A proline, set between two glycines in a loop near the target's C-terminus, marks this binding site, and both chains of the starting antibody Fv rest against it. The target is a putative NUDIX family NTP pyrophosphohydrolase from Phenylobacterium. All structures and binding effects here come from computation, not experiment.

Target sequence: MSAGKASSGANAGSAGLLVYRRRLDGPQVLLVHPGGPFWRGKELRAWSFPKGRIRQWEQPLAAARREFGEETGLEVDGPFLPLSPVRRSGGGLTFCWMTEADLDLSKARSNTFELMDRRGAPRSLPEIDAYEYCDAELALARIHKSLLPVLDEALRHLGVGPGRPVSGT

Starting Fv: VH: EVQLVESGAEVVKPGASVKMSCKASGYTFTKYSIHWIKQTPGQGLEWIGAIFPKNGRTSYTQKFKVKATLTSDKSSSTAYMQLSSLTSEDSAVYFCARPFFILSGEITYWGQGTSVTVSS VL: DIVMTQSPASLTVSLGQRATISCRASKSLPDDLDGDIHWYQQRPGQPPKLLIYLDILLNSGVPARFNGSGSGTDFTLNIHPVEEEDAATYYCQHYQGGRVTFGSGTKLEIK

Folding the sequences together gives this model.
Amino acid sequence: MSAGKASSGANAGSAGLLVYRRRLDGPQVLLVHPGGPFWRGKELRAWSFPKGRIRQWEQPLAAARREFGEETGLEVDGPFLPLSPVRRSGGGLTFCWMTEADLDLSKARSNTFELMDRRGAPRSLPEIDAYEYCDAELALARIHKSLLPVLDEALRHLGVGPGRPVSGT
Amino acid sequence: EVQLVESGAEVVKPGASVKMSCKASGYTFTKYSIHWIKQTPGQGLEWIGAIFPKNGRTSYTQKFKVKATLTSDKSSSTAYMQLSSLTSEDSAVYFCARPFFILSGEITYWGQGTSVTVSS
Amino acid sequence: DIVMTQSPASLTVSLGQRATISCRASKSLPDDLDGDIHWYQQRPGQPPKLLIYLDILLNSGVPARFNGSGSGTDFTLNIHPVEEEDAATYYCQHYQGGRVTFGSGTKLEIK
């Protein structure tokens, strides 16, 4: 795995964090719903984990932590377990880590983006409009299909899946 | 460890009935449906139906609605399938099986199969 | 009910080559859990074994030479490179509302 280094000078892809917590009935993973009118009302195959573009000369894990902070207003301390990168539909890779944290989502606050309304006036909208710890089945139903392999790998590390844990089968 | 252990092979006469069992262990029996699948030699897998042990609700493929009766016993964690009015076309291996995920329904755990031979 | 039709019914592939198995749904499946396909491998004398779930996810212990893809009506299992141990029958499966439908099956032989 090439975790921890970004490509120099080029579109280095994206990086993100999959945060989980343990509960008596199994692990839960933190998913986020994108803001704005395109995604409004779309639940299945529409959710993600906090992620965003890697900046020039930025290490992928540093980008993942920065994007998490920007999109949630929260911080996580690690340790961080790298997951296998996934190819984005538009090209490039998404680099991912998982970490355990039981965050207070009532304190989550999103950064914003600008969109012109129908009257031509700029509107500032949250990048993320919902945050939820999801159990495995809900997460598998909600997450964007391109991220299914990352979620599946994370769940296997947590002992969830039809087969054996990642290293044992 | 989830296990599904089926009853032994049956050799039966045409016109008779047979009742086979599937003993479940390693999980909460009432949380998952038990599916039954038929396989004849040289033919594919045919889904017969399923039973949800919590409430006894069943569903069947139309072909098997008269042929098969699914029941379960929560106290012994055992599912049953009875096949009636047997003919040579009922000679097959019958699997009980269960998904890992309820919503996606991928069949992860399979019994070893019960062979039924209908001989005239 | 949805019918899942596989093609070819059987194929023979040289060791090291690619095997391609198709599964077609009788109507277009949605792009969510009600439309996902699972794949099974069955060796003679054994129960089926889950190979791929949710169209694309490899079950634990399944080597990376197996690959699932597709959407709508057309789904594909690819095996590349094929190895001796891959001689088996392969089935696709759809699930919706507690009901299971298996594909017609594809027997793979290695030459």

Numbering runs sequentially along each chain, without an antibody scheme. Antibody residues are labelled heavy or light, and unlabelled residues belong to the target. Each design is made from the running best, initially the starting Fv.

Design 1 is heavy p.Phe101Tyr + light p.Leu57Arg. Heavy Phe101, in CDR-H3, lies against Glu137, Leu140, Val160 and Pro162, while light Leu57, in CDR-L2, meets Leu148, Pro149 and Asp152. The pair ranks far lower and yields no reliable model of the complex. Both swaps put polar groups into largely nonpolar surroundings, so either could be responsible.

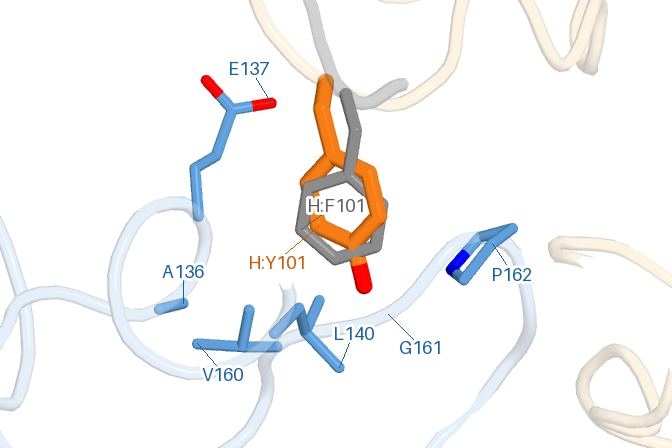
Heavy p.Phe101Tyr laid onto the earlier pose near Glu137, Leu140 and Val160, with the old side chain gray, the new one orange and target residues blue. These views use one predicted model apiece and draw its polar contacts as dashes; the text follows the consensus of the predictions, so the two can differ.

Design 2 combines heavy p.Phe101Asn + light p.Leu33Gly + light p.Ser60Trp. Besides the same phenylalanine, it replaces a CDR-L1 leucine touching Ala141 and a CDR-L2 serine that contacts Gly163 and hydrogen-bonds to the Arg164 backbone. It is predicted to bind more weakly. Light Trp60 spreads over Arg156 and Gly163 through Pro165, but heavy Asn101 touches only Glu137, and heavy Ile102 loses its backbone hydrogen bond there. The lost hydrophobic packing may outweigh the gains.

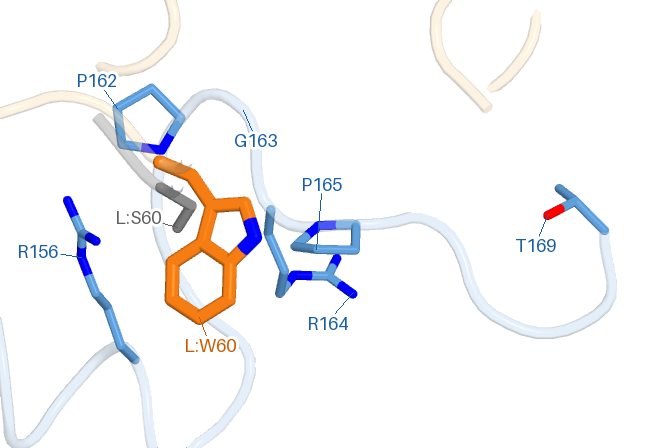
Light p.Ser60Trp beside Arg156 and Pro162 through Pro165.

Design 3 makes one swap, heavy p.Phe101Lys, removing the ring that covers Leu140, Val160 and Pro162. It comes out far behind in the prediction, and the antibody cannot be placed with confidence. Burying a charge among those side chains probably costs more than nearby Glu137 can repay.

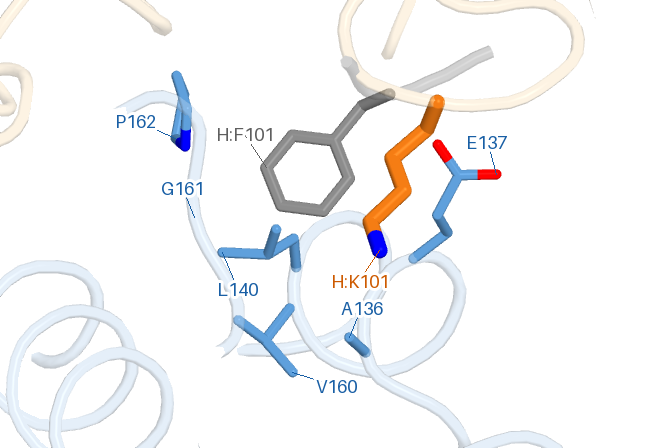
Heavy p.Phe101Lys laid onto the earlier pose among Glu137, Leu140, Val160 and Pro162.

Design 4 alters CDR-L1 with light p.Leu33Gly + light p.Asp36Trp. The leucine touches Ala141, and the aspartate forms a salt bridge with Arg45. This design is predicted to bind more tightly and becomes the running best. Light Trp36 lies against Arg45 and Leu148, the backbones of light Gly33 and light Gly35 hydrogen-bond to Arg45, and light Asp55 takes over the salt bridge. Arginine's flat, charged group suits both aromatic and polar partners, which may explain the gain, though neither swap is tested alone.

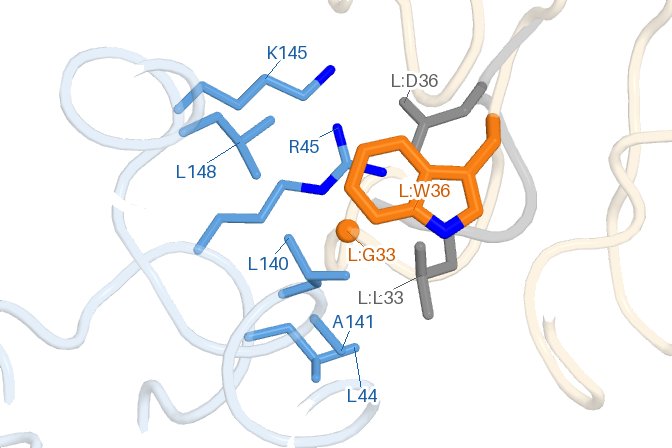
Light p.Leu33Gly + light p.Asp36Trp near Leu44, Arg45, Ala141 and Leu148.

Design 5, heavy p.Phe100Trp, enlarges a CDR-H3 ring resting on Val160, Gly161 and Pro162. The swap is predicted to be strongly deleterious. The tryptophan reaches Leu140 and hydrogen-bonds to the Gly161 backbone, but heavy Phe101 loses Val160 and Pro162. The adjacent rings seem to compete for space, a reminder to inspect the neighbours of any swapped residue.

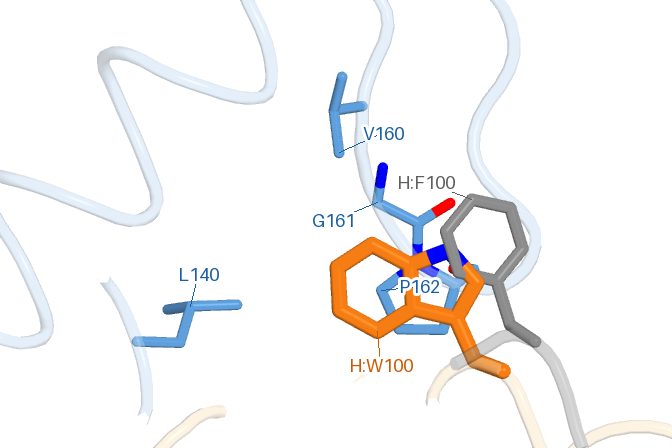
Heavy p.Phe100Trp with Leu140, Val160, Gly161 and Pro162.

Design 6 is heavy p.Phe100Trp + heavy p.Ile102Lys + light p.Ser60Trp. In the running best, the phenylalanine covers Val160 through Pro162, the isoleucine's backbone bonds to Glu137, and the serine touches only Gly163. The combination ranks lower. Heavy Lys102 keeps the backbone bond and light Trp60 merely grazes the target, while heavy Phe101 again loses Val160 and Pro162. Crowding between the heavy-chain rings remains a plausible cause.

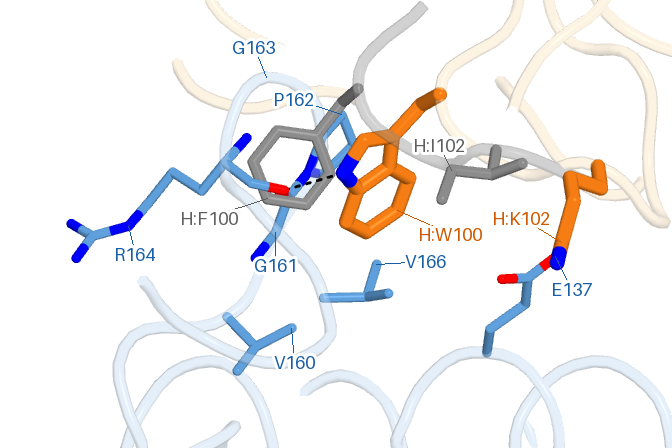
Heavy p.Phe100Trp + heavy p.Ile102Lys near Glu137 and Val160 through Arg164.

Design 7 pairs heavy p.Ser104Gly + light p.Tyr53Asn. The CDR-H3 serine only brushes Glu137, whereas the framework tyrosine hydrogen-bonds to Asp152 and Arg156 and leans on Pro162. Predicted binding is far weaker, with no dependable pose to examine. Asparagine is probably too short to bridge those partners, although the glycine could also loosen CDR-H3.

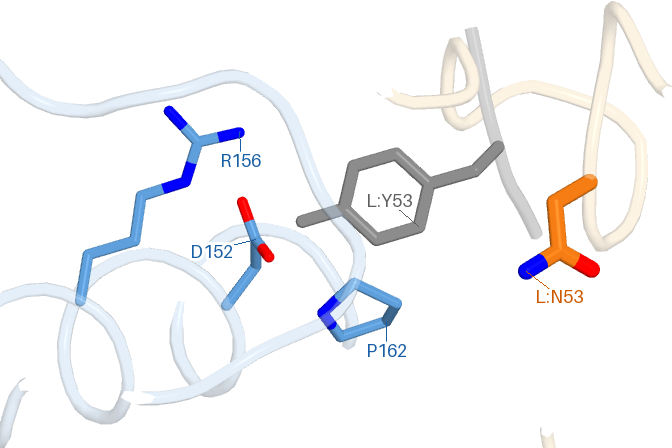
Light p.Tyr53Asn with Asp152, Arg156 and Pro162.

Design 8 brings heavy p.Ile102Thr + light p.Leu54His, replacing the isoleucine whose backbone holds Glu137 and a CDR-L2 leucine against Leu140. It comes out behind in the prediction. Both new residues keep those contacts, but heavy Phe101 slips off Val160 and Pro162, and light Trp36 leaves Arg45. A polar histidine may suit Leu140 poorly and disturb nearby packing, though the threonine's share is unknown.

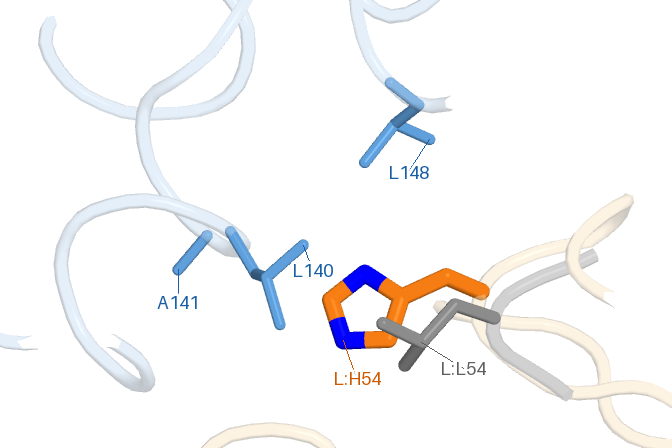
Light p.Leu54His beside Leu140, Ala141 and Leu148.

Design 9 tests heavy p.Ile102Lys alone, where the isoleucine's only link to the target is its backbone bond to Glu137. The swap is predicted to be beneficial and joins the running best. The modelled contacts stay the same, so they do not explain the gain. Longer-range attraction between lysine and Glu137 is one possibility.

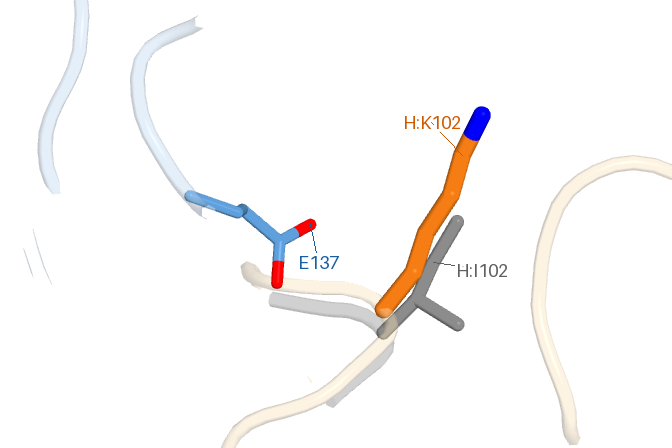
Heavy p.Ile102Lys next to Glu137.

Design 10 is heavy p.Phe100Trp + light p.Gly35Asp + light p.Ser60Trp. The old residues contact Val160 through Pro162, Arg45 and Gly163, respectively. Together the swaps are predicted to destabilize the complex. Light Asp35 retains the backbone bond to Arg45 without adding a salt bridge, and light Trp60 finds Arg164 and Pro165. Heavy Phe101 once more gives up Val160 and Pro162, suggesting the same competition between rings.

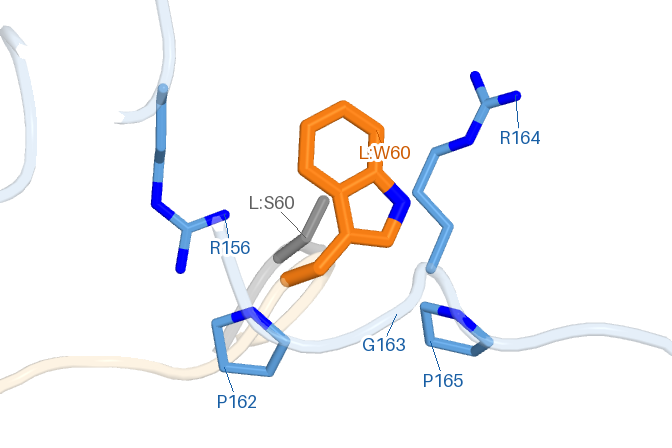
Light p.Ser60Trp near Arg156, Gly163, Arg164 and Pro165.

Design 11 combines heavy p.Phe101Thr + light p.Asp55Ile + light p.Ile56Pro. The phenylalanine spans Glu137, Leu140, Val160 and Pro162; in CDR-L2, the aspartate pairs with Lys145 and the isoleucine covers Leu148 and Pro149. The design ranks far lower, and no trustworthy binding orientation emerges. Losing a ring and a salt bridge while constraining the backbone with proline offers several possible causes, which cannot be separated.

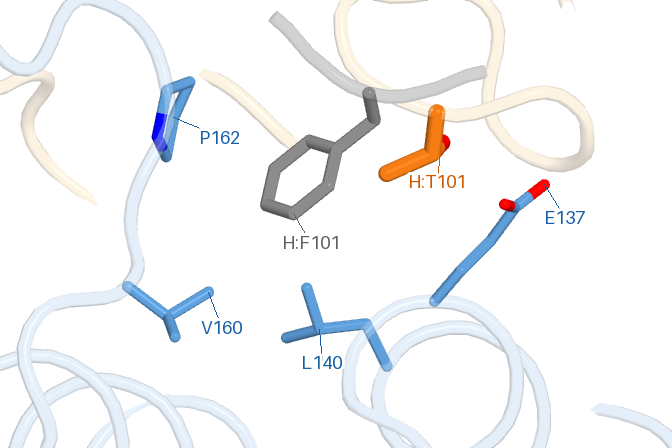
Heavy p.Phe101Thr among Glu137, Leu140, Val160 and Pro162.

Design 12 applies heavy p.Phe100Trp to the ring over Val160 through Pro162, now with heavy Lys102 already present. It is predicted to bind much more weakly. As in design 5, the tryptophan gains Leu140 and a bond to the Gly161 backbone, while heavy Phe101 loses Val160 and Pro162. Heavy Thr108 also leaves Pro162. The lysine apparently does not relieve the crowding.

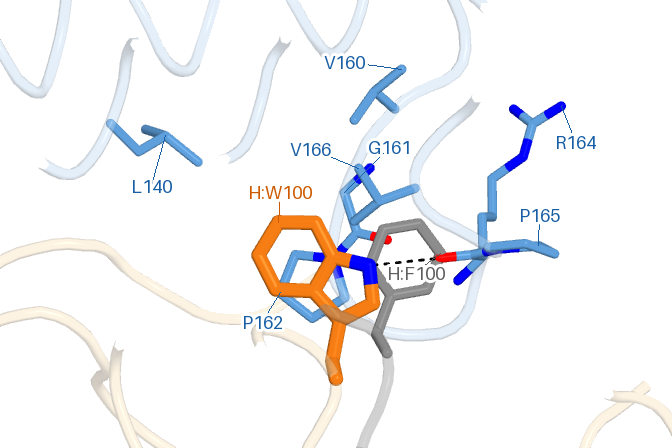
Heavy p.Phe100Trp beside Leu140 and Val160 through Pro162.

Design 13 is heavy p.Leu103Val + light p.Leu54Ile + light p.Ser60Ala, at residues touching Glu137, Leu140 and Gly163, respectively. It falls far behind in the prediction. Each replacement keeps its partner, but light Trp36 loses Leu148 and light Leu57 loses Pro149. Valine and isoleucine branch close to the backbone and may shift the loops, though the contacts hardly account for so large a drop.

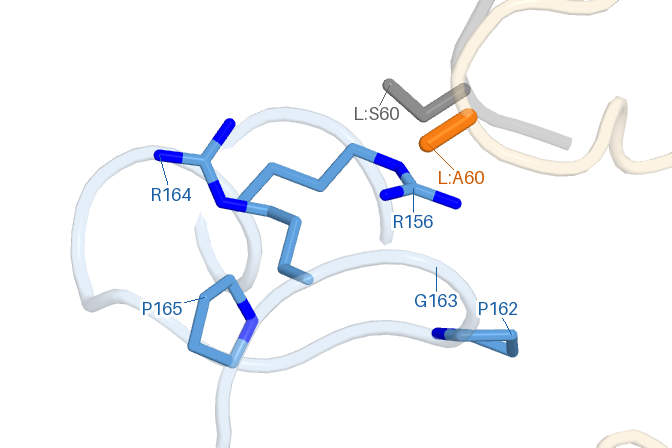
Light p.Ser60Ala with Arg156 and Pro162 through Pro165.

Design 14 isolates light p.Ser60Trp, replacing the serine that touches Gly163. The swap is predicted to be about neutral, and the running best stays as it is. The tryptophan adds Arg156, Arg164 and Pro165, and heavy Glu1 meets Val166. This stretch of the target may be too exposed or flexible for extra contact to count for much.

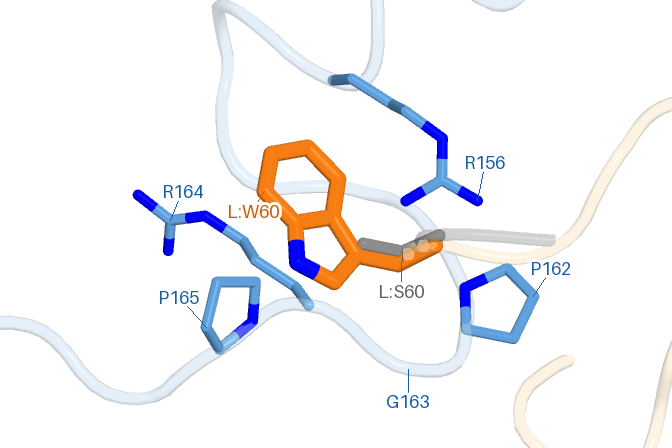
Light p.Ser60Trp alongside Arg156, Gly163, Arg164 and Pro165.

Design 15 pairs heavy p.Leu103Met + light p.Tyr53Arg. The CDR-H3 leucine touches Glu137 and bonds to it through the backbone, while the tyrosine links Asp152, Arg156 and Pro162. The result ranks lower. Methionine preserves the Glu137 contacts, and the new arginine forms a salt bridge with Asp152 but sits close to Arg156. Repulsion between the positive charges may more than cancel that bridge.

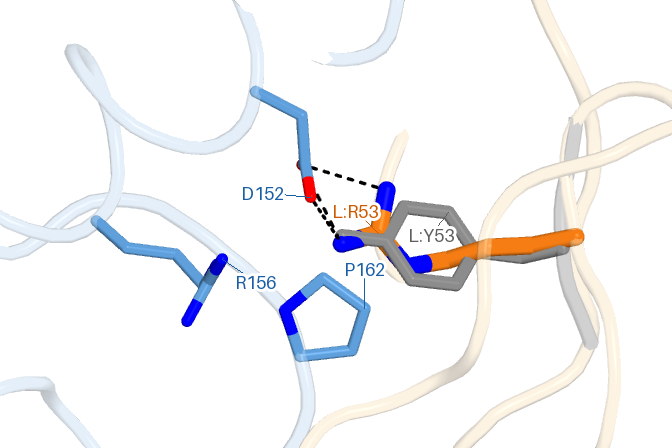
Light p.Tyr53Arg with Asp152, Arg156 and Pro162.

Design 16 is heavy p.Phe100Trp + heavy p.Phe101Asn + light p.Ser60Trp. The two phenylalanines share Val160 and Pro162, the second also reaching Glu137 and Leu140, and the serine touches Gly163. The combination is predicted to stabilize the complex and becomes the running best. Heavy Trp100 covers Leu140 and Val160 through Pro162, while heavy Asn101 hydrogen-bonds to the Glu137 backbone. Glu137 also gains a hydrogen bond from heavy Tyr32 and a salt bridge with heavy Lys102, though its bond to heavy Leu103 is lost. Light Trp60 lies along Arg156 and the loop around Gly163.

The likely explanation is that the heavy-chain swaps complement each other: asparagine makes room for tryptophan, which supplies the hydrophobic cover missing in design 2. That pair is never tested without light Trp60, so the credit belongs to all three swaps.

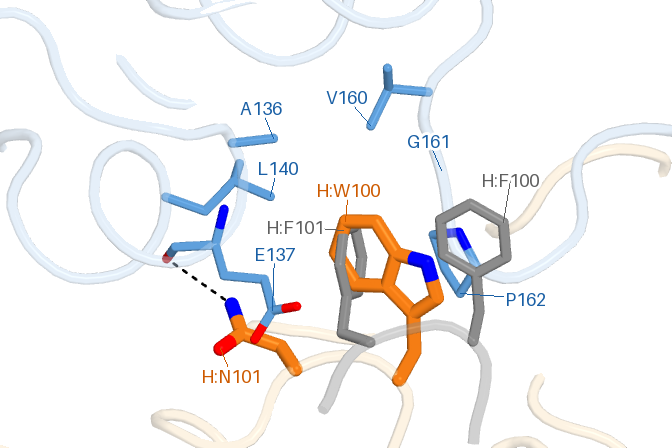
Heavy p.Phe100Trp + heavy p.Phe101Asn among Glu137, Leu140 and Val160 through Pro162.

Design 16 is the overall best, ranking far higher than the starting Fv with a confidently modelled interface. It carries heavy p.Phe100Trp + heavy p.Phe101Asn + heavy p.Ile102Lys + light p.Leu33Gly + light p.Asp36Trp + light p.Ser60Trp.

Final Fv: VH: EVQLVESGAEVVKPGASVKMSCKASGYTFTKYSIHWIKQTPGQGLEWIGAIFPKNGRTSYTQKFKVKATLTSDKSSSTAYMQLSSLTSEDSAVYFCARPWNKLSGEITYWGQGTSVTVSS VL: DIVMTQSPASLTVSLGQRATISCRASKSLPDDGDGWIHWYQQRPGQPPKLLIYLDILLNWGVPARFNGSGSGTDFTLNIHPVEEEDAATYYCQHYQGGRVTFGSGTKLEIK

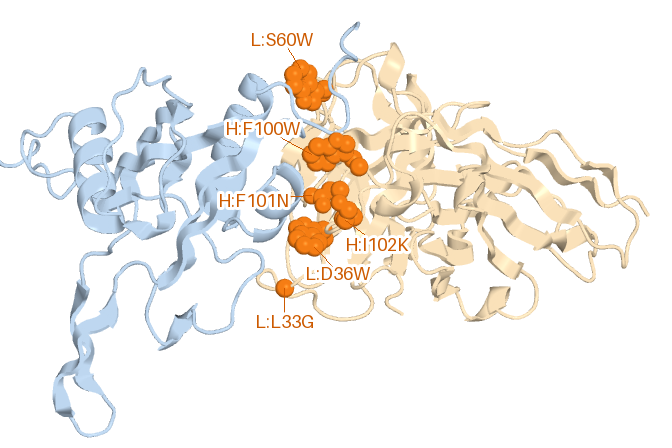
The whole final complex, with the target pale blue, the antibody pale orange and side chains that differ from the start as orange spheres.

Against this target, the predictions favor aromatic cover over Leu140, Val160 and Pro162, next to polar partners for Glu137. Two phenylalanines at heavy 100 and 101 provide the cover, but the top-ranked design uses tryptophan followed by a small, polar asparagine, with lysine at heavy 102. Around Arg45, they favor light Gly33 together with light Trp36, offering backbone hydrogen bonds and a flat ring. The top design also retains light Tyr53 between Asp152 and Pro162, and nonpolar side chains at light 54, 56 and 57 around Leu148. Tryptophan at light 60 is tolerated, with no clear predicted benefit alone.

The predictions argue against placing heavy Trp100 beside heavy Phe101, putting lysine at heavy 101, or removing that ring without replacing its cover. On weaker evidence from combined swaps, they also discourage asparagine or arginine at light 53 and histidine or isoleucine at light 54. Above all, they favor choosing heavy 100 and 101 together, so that the hydrophobic patch stays covered without crowding.